Reading a minibinder's interface with a KTSC domain-containing protein

The binder covers a surface of the KTSC domain-containing protein built mostly from strands and loops, where nonpolar side chains lie among polar and charged ones. The binder itself has 67 residues and faces this surface with its first and third helices.

Target sequence: MATRSPWGGSLTQKIKPNKPKNIGQAAANKALAIEALDKAFCLSITYDGLYRVVEVHTVGTTTAFRQAMSAWQVGGQSNTSAIPVWRLFCFDECFDVKLTNIPSEAPCSEYKKGAKQFRKIDREI

Starting binder sequence: SADNRYYYRLFLEYFYRYNLAIQQRERGGATEADVQQDLADLKALSREALQYVTAPRLRRAHERVLA

The two are predicted to dock like this:
């Protein structure tokens, strides 16, 4: 027997994340992501309050007009998935962005060039 | 090689623990002893890794920990 609430089926509320913005650093974050991609090093970021280590694969403008990267998260934590995991990171939501000296093993086997998430690609692996 | 993959994955985990401890120390959530223990663990991993790892870029990552 499945556990259920006797009241309206919305007890599994989606908590809308309050995503703090780092607009002033977005361009610098994008530049670091491109450098990480070009030099094949991992990028460390804080996103949704969690420290993450990622392998950058695509940098550009999303179909929702966000400056972002598509990256394979290989270290740190994720709220929604076990790692490693494929995820889009918007640069105006990235904090403490640093180029690491950890080798990137990009591209991962799941990567496909020209990802449909992007309307414009500025750099891809 | 299996050794390169093994020590790459461990490096990511230990690197994360150390950097998280640093962040938490700055926020009052971890002690200097916590940070030094995580650094010691990362250094110990890197000494072991350099006995087996052959990939040059991964070797340099481990060497930098010990420098």
């Amino acid at each position: 027997m499945a556990t259920r609430s006797p009241w309206g089926g919305s007890l599994t509320q989606k908590i809308k994340p309050n995503k703090p913005k780092n607009i002033g650093q977005a361009a610098a974050n994008k530049a670091l992501a491109i450098e990480a991609l070009d030099k094949a090093f991992c990028l460390s970021i804080t996103y949704d309050g969690l420290y993450r280590v990622v392998e950058v694969h695509t940098v550009g403008t999303t179909t929702a007009f966000r400056q972002a990267m598509s990256a394979w998260q290989v270290g740190g934590q994720s709220n929604t998935s076990a790692i490693p995991v494929w995820r889009l990171f918007c640069f105006d939501e990235c904090f403490d962005v640093k180029l690491t000296n950890i080798p990137s093993e990009a591209p991962c086997s799941e990567y496909k060039k020209g990802a449909k998430q992007f309307r414009k690609i500025d750099r891809e692996i | 090689s299996a050794d390169n993959r093994y020590y790459y994955r461990l490096f990511l985990e230990y690197f994360y623990r150390y950097n998280l401890a640093i962040q938490q120390r700055e926020r009052g959530g971890a002690t200097e002893a916590d940070v030094q223990q995580d650094l010691a663990d990362l250094k110990a991993l890197s000494r072991e890794a350099l006995q087996y790892v052959t990939a040059p870029r991964l070797r340099r990552a481990h060497e930098r920990v010990l420098a």

All structures and binding outcomes here come from computed models of the complex, with nothing measured. Each trial mutates the current lead, the best binder so far, and is compared with it.

1. Problem: For binding to the target, is Arg57 to Lys an upgrade or a downgrade? Solution: A predicted downgrade. Arg57, in helix 3, hydrogen-bonds to the backbone of target Lys39 and Ala40, whereas the lysine variant cannot be placed reliably. Lysine keeps the charge, so arginine's reach and branched hydrogen-bonding tip probably matter.

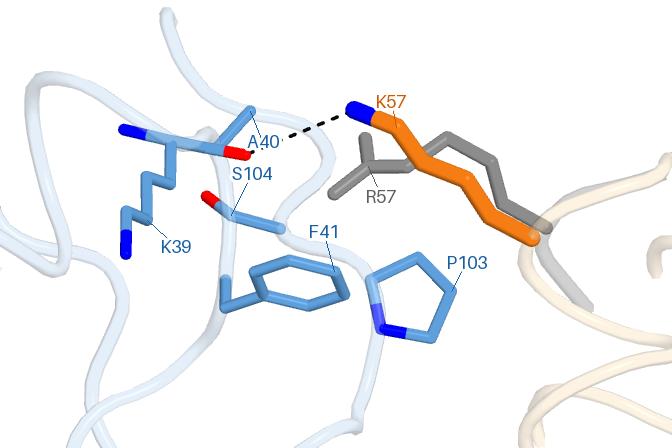
Arg57 to Lys near target Lys39, Ala40 and Pro103, with the old side chain gray, the new one orange and target residues blue. Dashes in these pictures mark polar contacts in a single prediction; the text counts only contacts that most of the models share.

2. Problem: What would you expect from Leu58 to Tyr? Solution: Expect weaker binding, likely. Leu58, in helix 3, only grazes target Pro103, and with tyrosine the binder's placement becomes uncertain. The larger ring may be hard to accommodate.

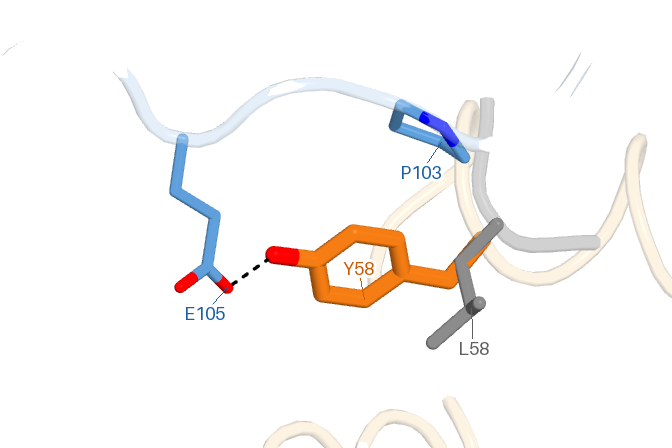
Leu58 to Tyr near target Pro103 and Glu105.

3. Problem: In the model, does Tyr8 to Arg tighten or loosen the complex? Solution: It tightens the modelled complex greatly, and Arg8 joins the current lead. Tyr8, in helix 1, hydrogen-bonds to target Glu55 and lies against Glu105. Arginine forms salt bridges with both and keeps a hydrogen bond to the backbone of target Pro103, against which binder Leu58 now settles. A positive charge seems to suit this acidic spot.

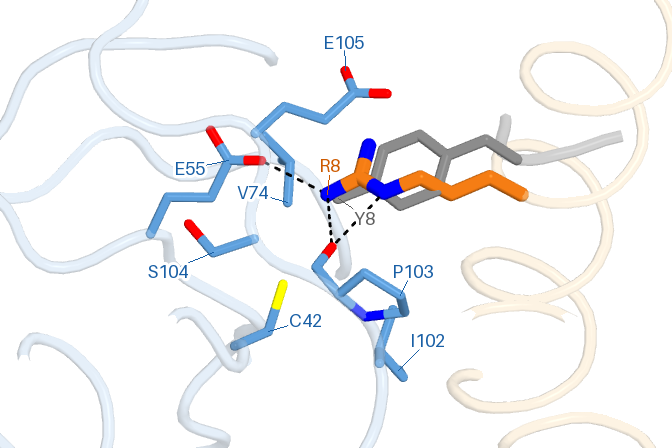
Tyr8 to Arg near target Glu55, Pro103 and Glu105.

4. Problem: Can you say whether Leu12 to Asn with Asn19 to Leu raises binding? Solution: It doesn't; predicted binding falls sharply. In helix 1, Leu12 meets target Val53, Val74 and Ile102, and Asn19 meets target Tyr51. The variant finds no dependable position. Burying a polar amide in a nonpolar patch is probably costly, but either mutation could be responsible.

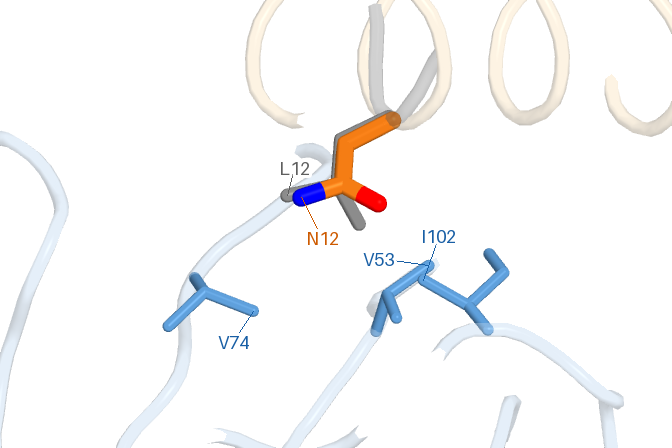
Leu12 to Asn, overlaid on the earlier pose, near target Val53, Val74 and Ile102.

5. Problem: Is Arg8 to Asn with Arg60 to Asn an upgrade or a downgrade? Solution: A large predicted downgrade, with no trustworthy bound arrangement. Neutral asparagine cannot reproduce Arg8's salt bridges, while Arg60, in helix 3, only brushes target Asn101. That casts suspicion on position 8 without isolating it.

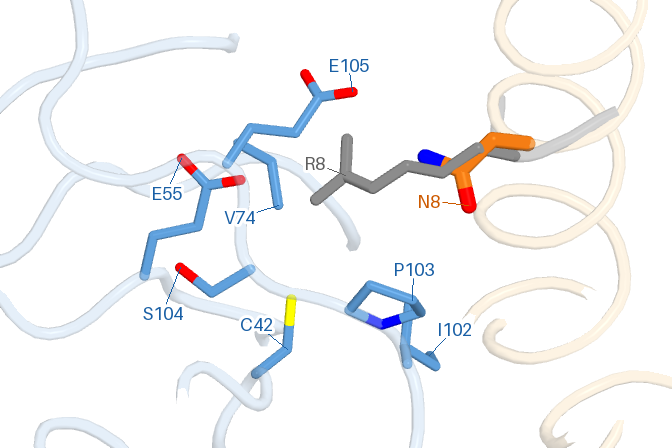
Arg8 to Asn, overlaid on the earlier pose, near target Glu55 and Glu105.

6. Problem: What would you expect if Asn19 to Gln were applied? Solution: Expect much weaker binding. Both amides rest against target Tyr51, but binder Phe15 loses touch with target Thr100. The extra length may disturb how helix 1 sits, though the contacts hardly explain so large a drop.

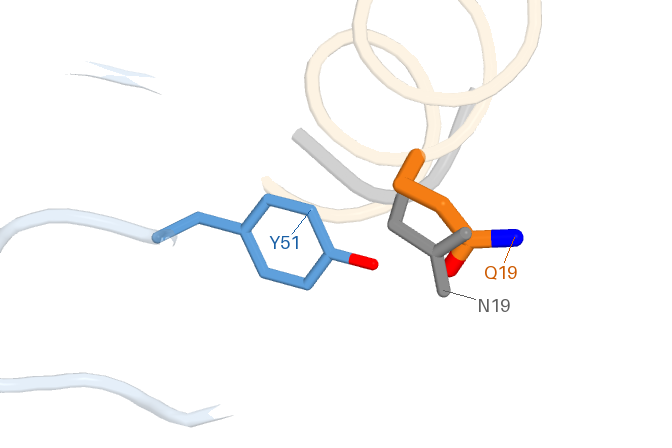
Asn19 to Gln beside target Tyr51.

7. Problem: Does Arg57 to Val tighten or loosen the modelled complex? Solution: It loosens it greatly in the model. Valine still touches target Phe41 and Pro103 but gives up the hydrogen bonds to the backbone of Lys39 and Ala40. Nonpolar contact alone appears a poor substitute.

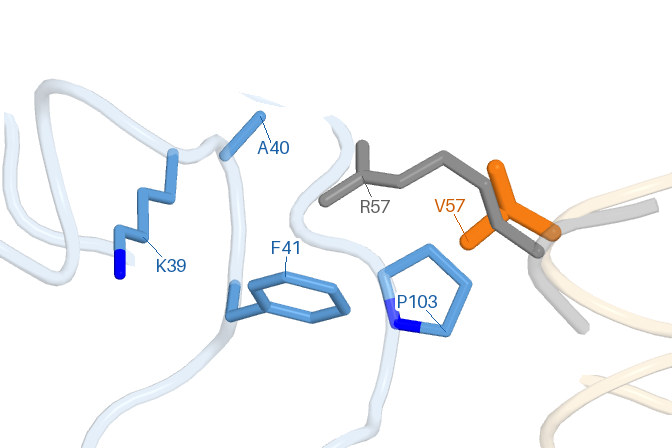
Arg57 to Val near target Lys39, Ala40, Phe41 and Pro103.

8. Problem: Does Leu12 to Ile raise binding? Solution: It does in the prediction, and Ile12 is carried forward. Both isomers contact target Val53, Val74 and Ile102, so the partners do not explain the gain. Isoleucine branches closer to the backbone and may fit this patch more snugly.

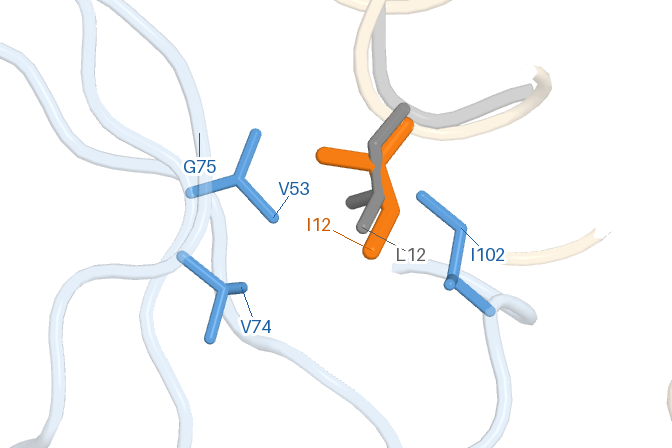
Leu12 to Ile near target Val53, Val74 and Ile102.

9. Problem: Is the Asn19 to Ser variant an upgrade or a downgrade? Solution: A computed downgrade. Serine stays against target Tyr51 and even adds a hydrogen bond to it, leaving the loss unexplained. An extra hydrogen bond need not help, since polar groups give up bonds to water to make it.

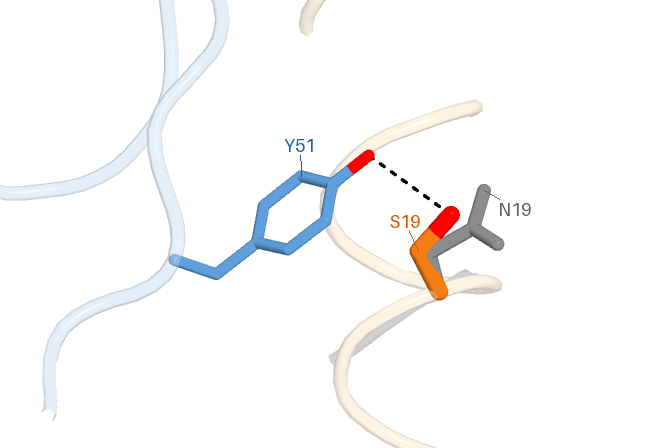
Asn19 to Ser beside target Tyr51.

10. Problem: What would you expect from Tyr16 to Val with Arg64 to Glu? Solution: Expect stronger binding, probably; both enter the current lead. In helix 1, Val16 keeps contact with target Tyr51 and Gly76 and trades Gln77 for Gly75. In helix 3, Glu64 hydrogen-bonds to target Asn101, which arginine only skims. Binder Leu20 also reaches target Tyr51, while binder Ile12 leaves target Val53. Neither mutation can be credited alone.

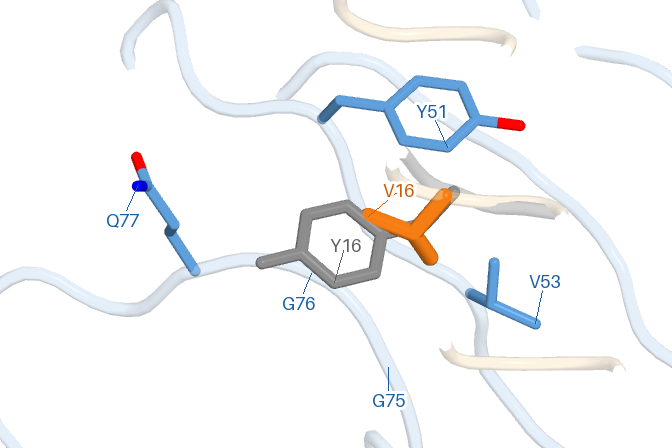
Tyr16 to Val near target Tyr51, Gly75, Gly76 and Gln77.

11. Problem: In the model, does Asn19 to Tyr with Arg57 to Trp tighten or loosen the complex? Solution: The modelled complex is far looser. Tyr19 still meets target Tyr51, but Trp57 loses arginine's hydrogen bonds and retains only target Pro103. Binder Phe15 parts from target Thr100, and binder Gln23 from target Thr46 and Tyr51. One or both bulky rings may shift the binder.

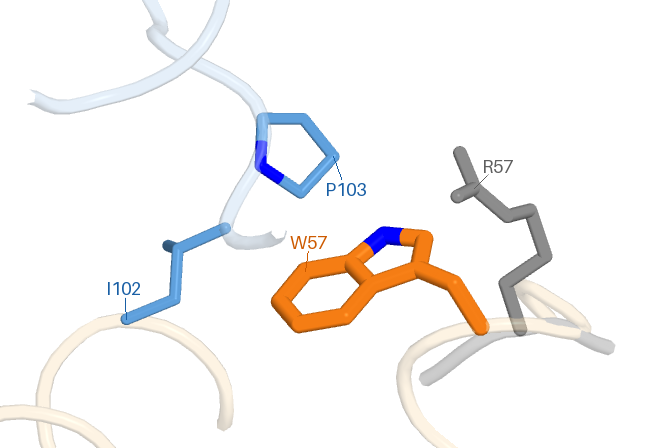
Arg57 to Trp near target Ile102 and Pro103, with the old binder overlaid on the new pose.

12. Problem: Can you say whether Tyr6 to Lys with Lys43 to Arg raises binding? Solution: It doesn't; predicted binding is about flat, and neither is kept. These positions, in helices 1 and 2, make no lasting contact with the target before or after, which probably explains the indifference.

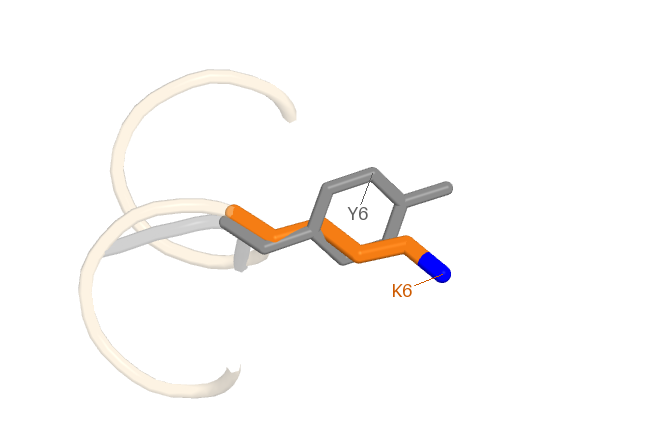
Tyr6 to Lys, with no target residue close enough to draw.

13. Problem: Is Arg8 to Asn, on its own, an upgrade or a downgrade? Solution: A predicted downgrade. Salt bridges to target Glu55 and Glu105 give way to a hydrogen bond with Glu105, and the bond to Pro103's backbone disappears. Binder Phe15 gains contact with target Val53, apparently too little to offset the lost charge and reach.

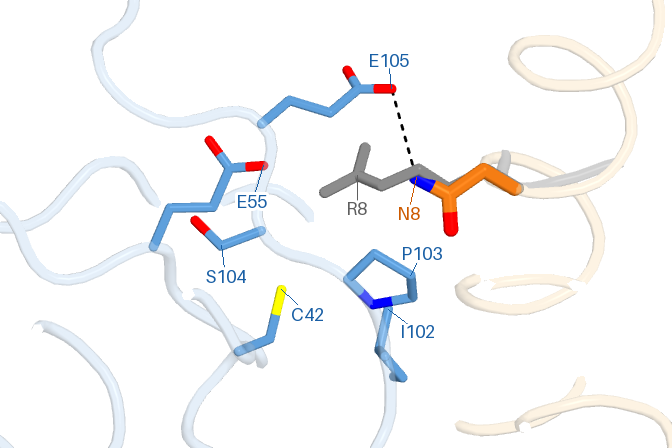
Arg8 to Asn near target Glu55, Pro103 and Glu105.

14. Problem: What would you expect from Ile12 to Thr with Leu58 to Pro? Solution: Expect far weaker binding. The smaller, more polar Thr12 only grazes target Val74, Gly75 and Ile102. Pro58 still meets target Pro103, but proline lacks a backbone amide hydrogen and can distort a helix. Either effect could contribute.

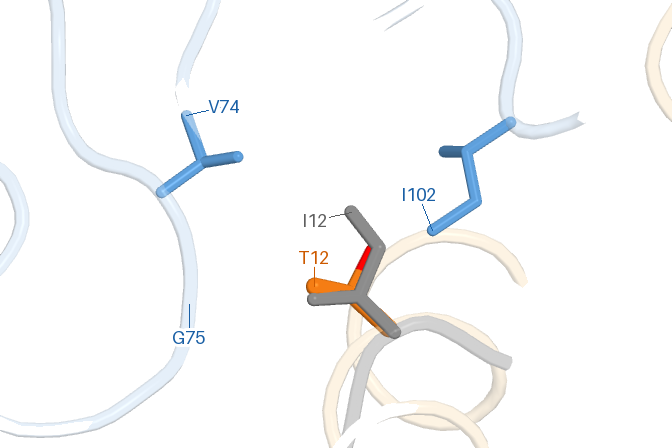
Ile12 to Thr near target Val74, Gly75 and Ile102.

15. Problem: Does Leu20 to Ala tighten or loosen the modelled complex? Solution: Neither; predicted binding is about the same, so Leu20 stays. Alanine nearly loses this helix 1 contact with target Tyr51, while binder Arg27 gains a hydrogen bond to the backbone of target Gly49. The changes may cancel, or both may be minor.

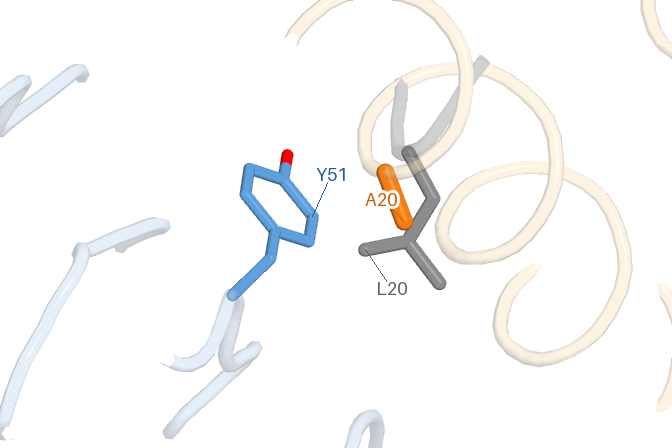
Leu20 to Ala beside target Tyr51.

16. Problem: Does Arg60 to Ala raise binding? Solution: It doesn't; computed binding is roughly level, and Arg60 remains. Either residue makes only glancing contact with target Asn101, suggesting that this arginine contributes little to the interface.

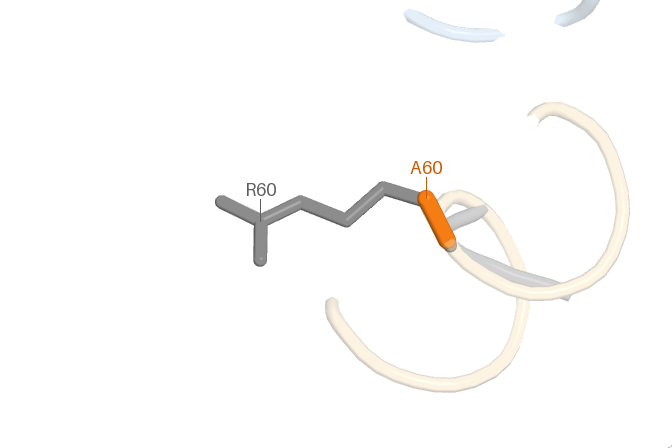
Arg60 to Ala, with no target residue within drawing distance.

17. Problem: Is Arg8 to Ile with Phe15 to Val an upgrade or a downgrade? Solution: A modelled downgrade. Ile8 lies against target Pro103 and Glu105 but forms no salt bridges. Val15, in helix 1, keeps target Ile102 and loses Thr100. Binder Asn19 gains a hydrogen bond to target Tyr51, seemingly without making up the difference. Each mutation's share is unresolved.

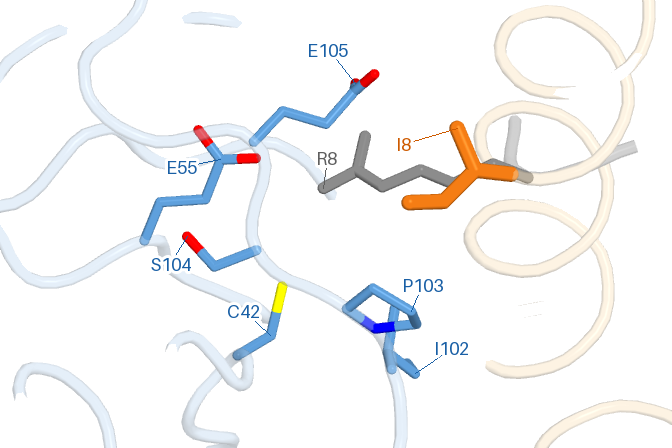
Arg8 to Ile near target Glu55, Pro103 and Glu105.

18. Problem: What would you expect if Ala61 to Tyr were applied? Solution: Expect weaker binding, likely. Ala61, in helix 3, sits against target Asn101, and tyrosine extends to Ile102 and Pro103 as well. Binder Phe15 gains target Val53, but binder Arg57 loses target Phe41. The ring may crowd this loop despite touching more of it.

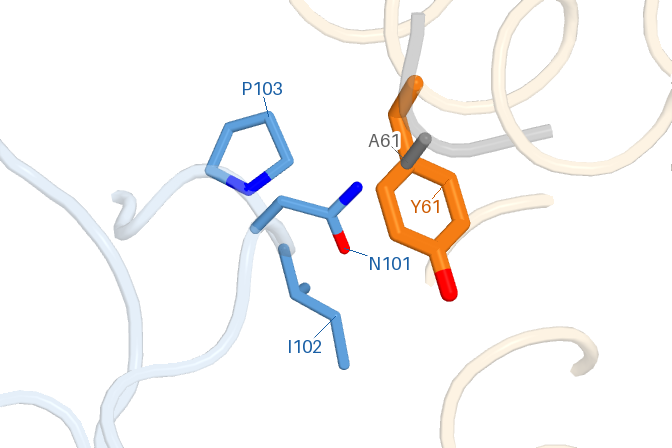
Ala61 to Tyr near target Asn101, Ile102 and Pro103.

19. Problem: In the model, does Val16 to Met tighten or loosen the complex? Solution: It loosens the modelled complex. Methionine keeps valine's partners and adds target Val53, but binder Gln23 loses its hydrogen bond to target Thr46 and its contact with Tyr51. A longer side chain may prop that end of helix 1 away.

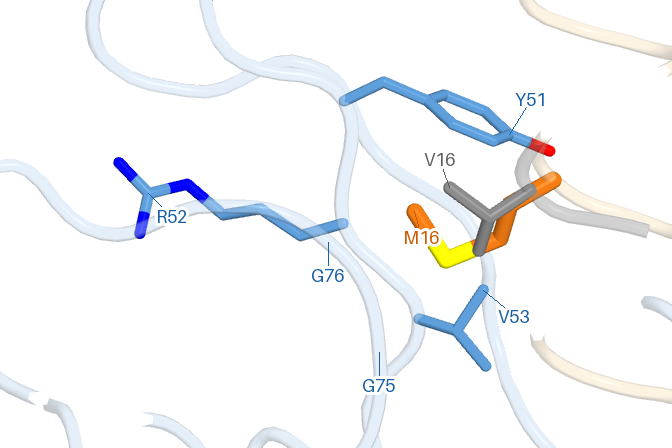
Val16 to Met near target Tyr51, Val53, Gly75 and Gly76.

The best design overall combines Tyr8 to Arg, Leu12 to Ile, Tyr16 to Val and Arg64 to Glu. It has a confidently modelled interface and is predicted to bind far better than the start.

Final binder sequence: SADNRYYRRLFIEYFVRYNLAIQQRERGGATEADVQQDLADLKALSREALQYVTAPRLRRAHEEVLA

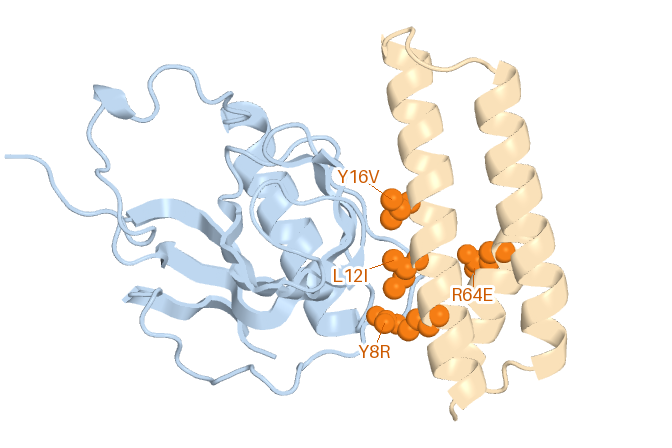
The final complex, with the target pale blue, the binder pale orange and side chains that differ from the start as orange spheres.

Against this target, the predictions favor arginine at binder position 8, pairing with target Glu55 and Glu105, and at position 57, reaching the backbone of target Lys39 and Ala40. They favor a nonpolar face on helix 1, where Phe11, Ile12 and Phe15 gather around target Ile102, with isoleucine preferred to leucine at 12. Near target Tyr51, compact Val16 and Asn19 fare best among the variants tried, while binder Gln23 hydrogen-bonds to target Thr46. On helix 3, Leu58, small Ala61 and Glu64 line the target loop at Asn101 and Pro103, although Glu64 is never tested alone.

The predictions disfavor replacing either key arginine or Asn19, placing tyrosine at 58 or 61, and lengthening 16 to methionine. Polar residues at 12 and proline at 58 also look risky, though only paired mutations support that. More contact does not by itself improve predicted binding: the favored side chains suit the local chemistry and leave the main interactions in place.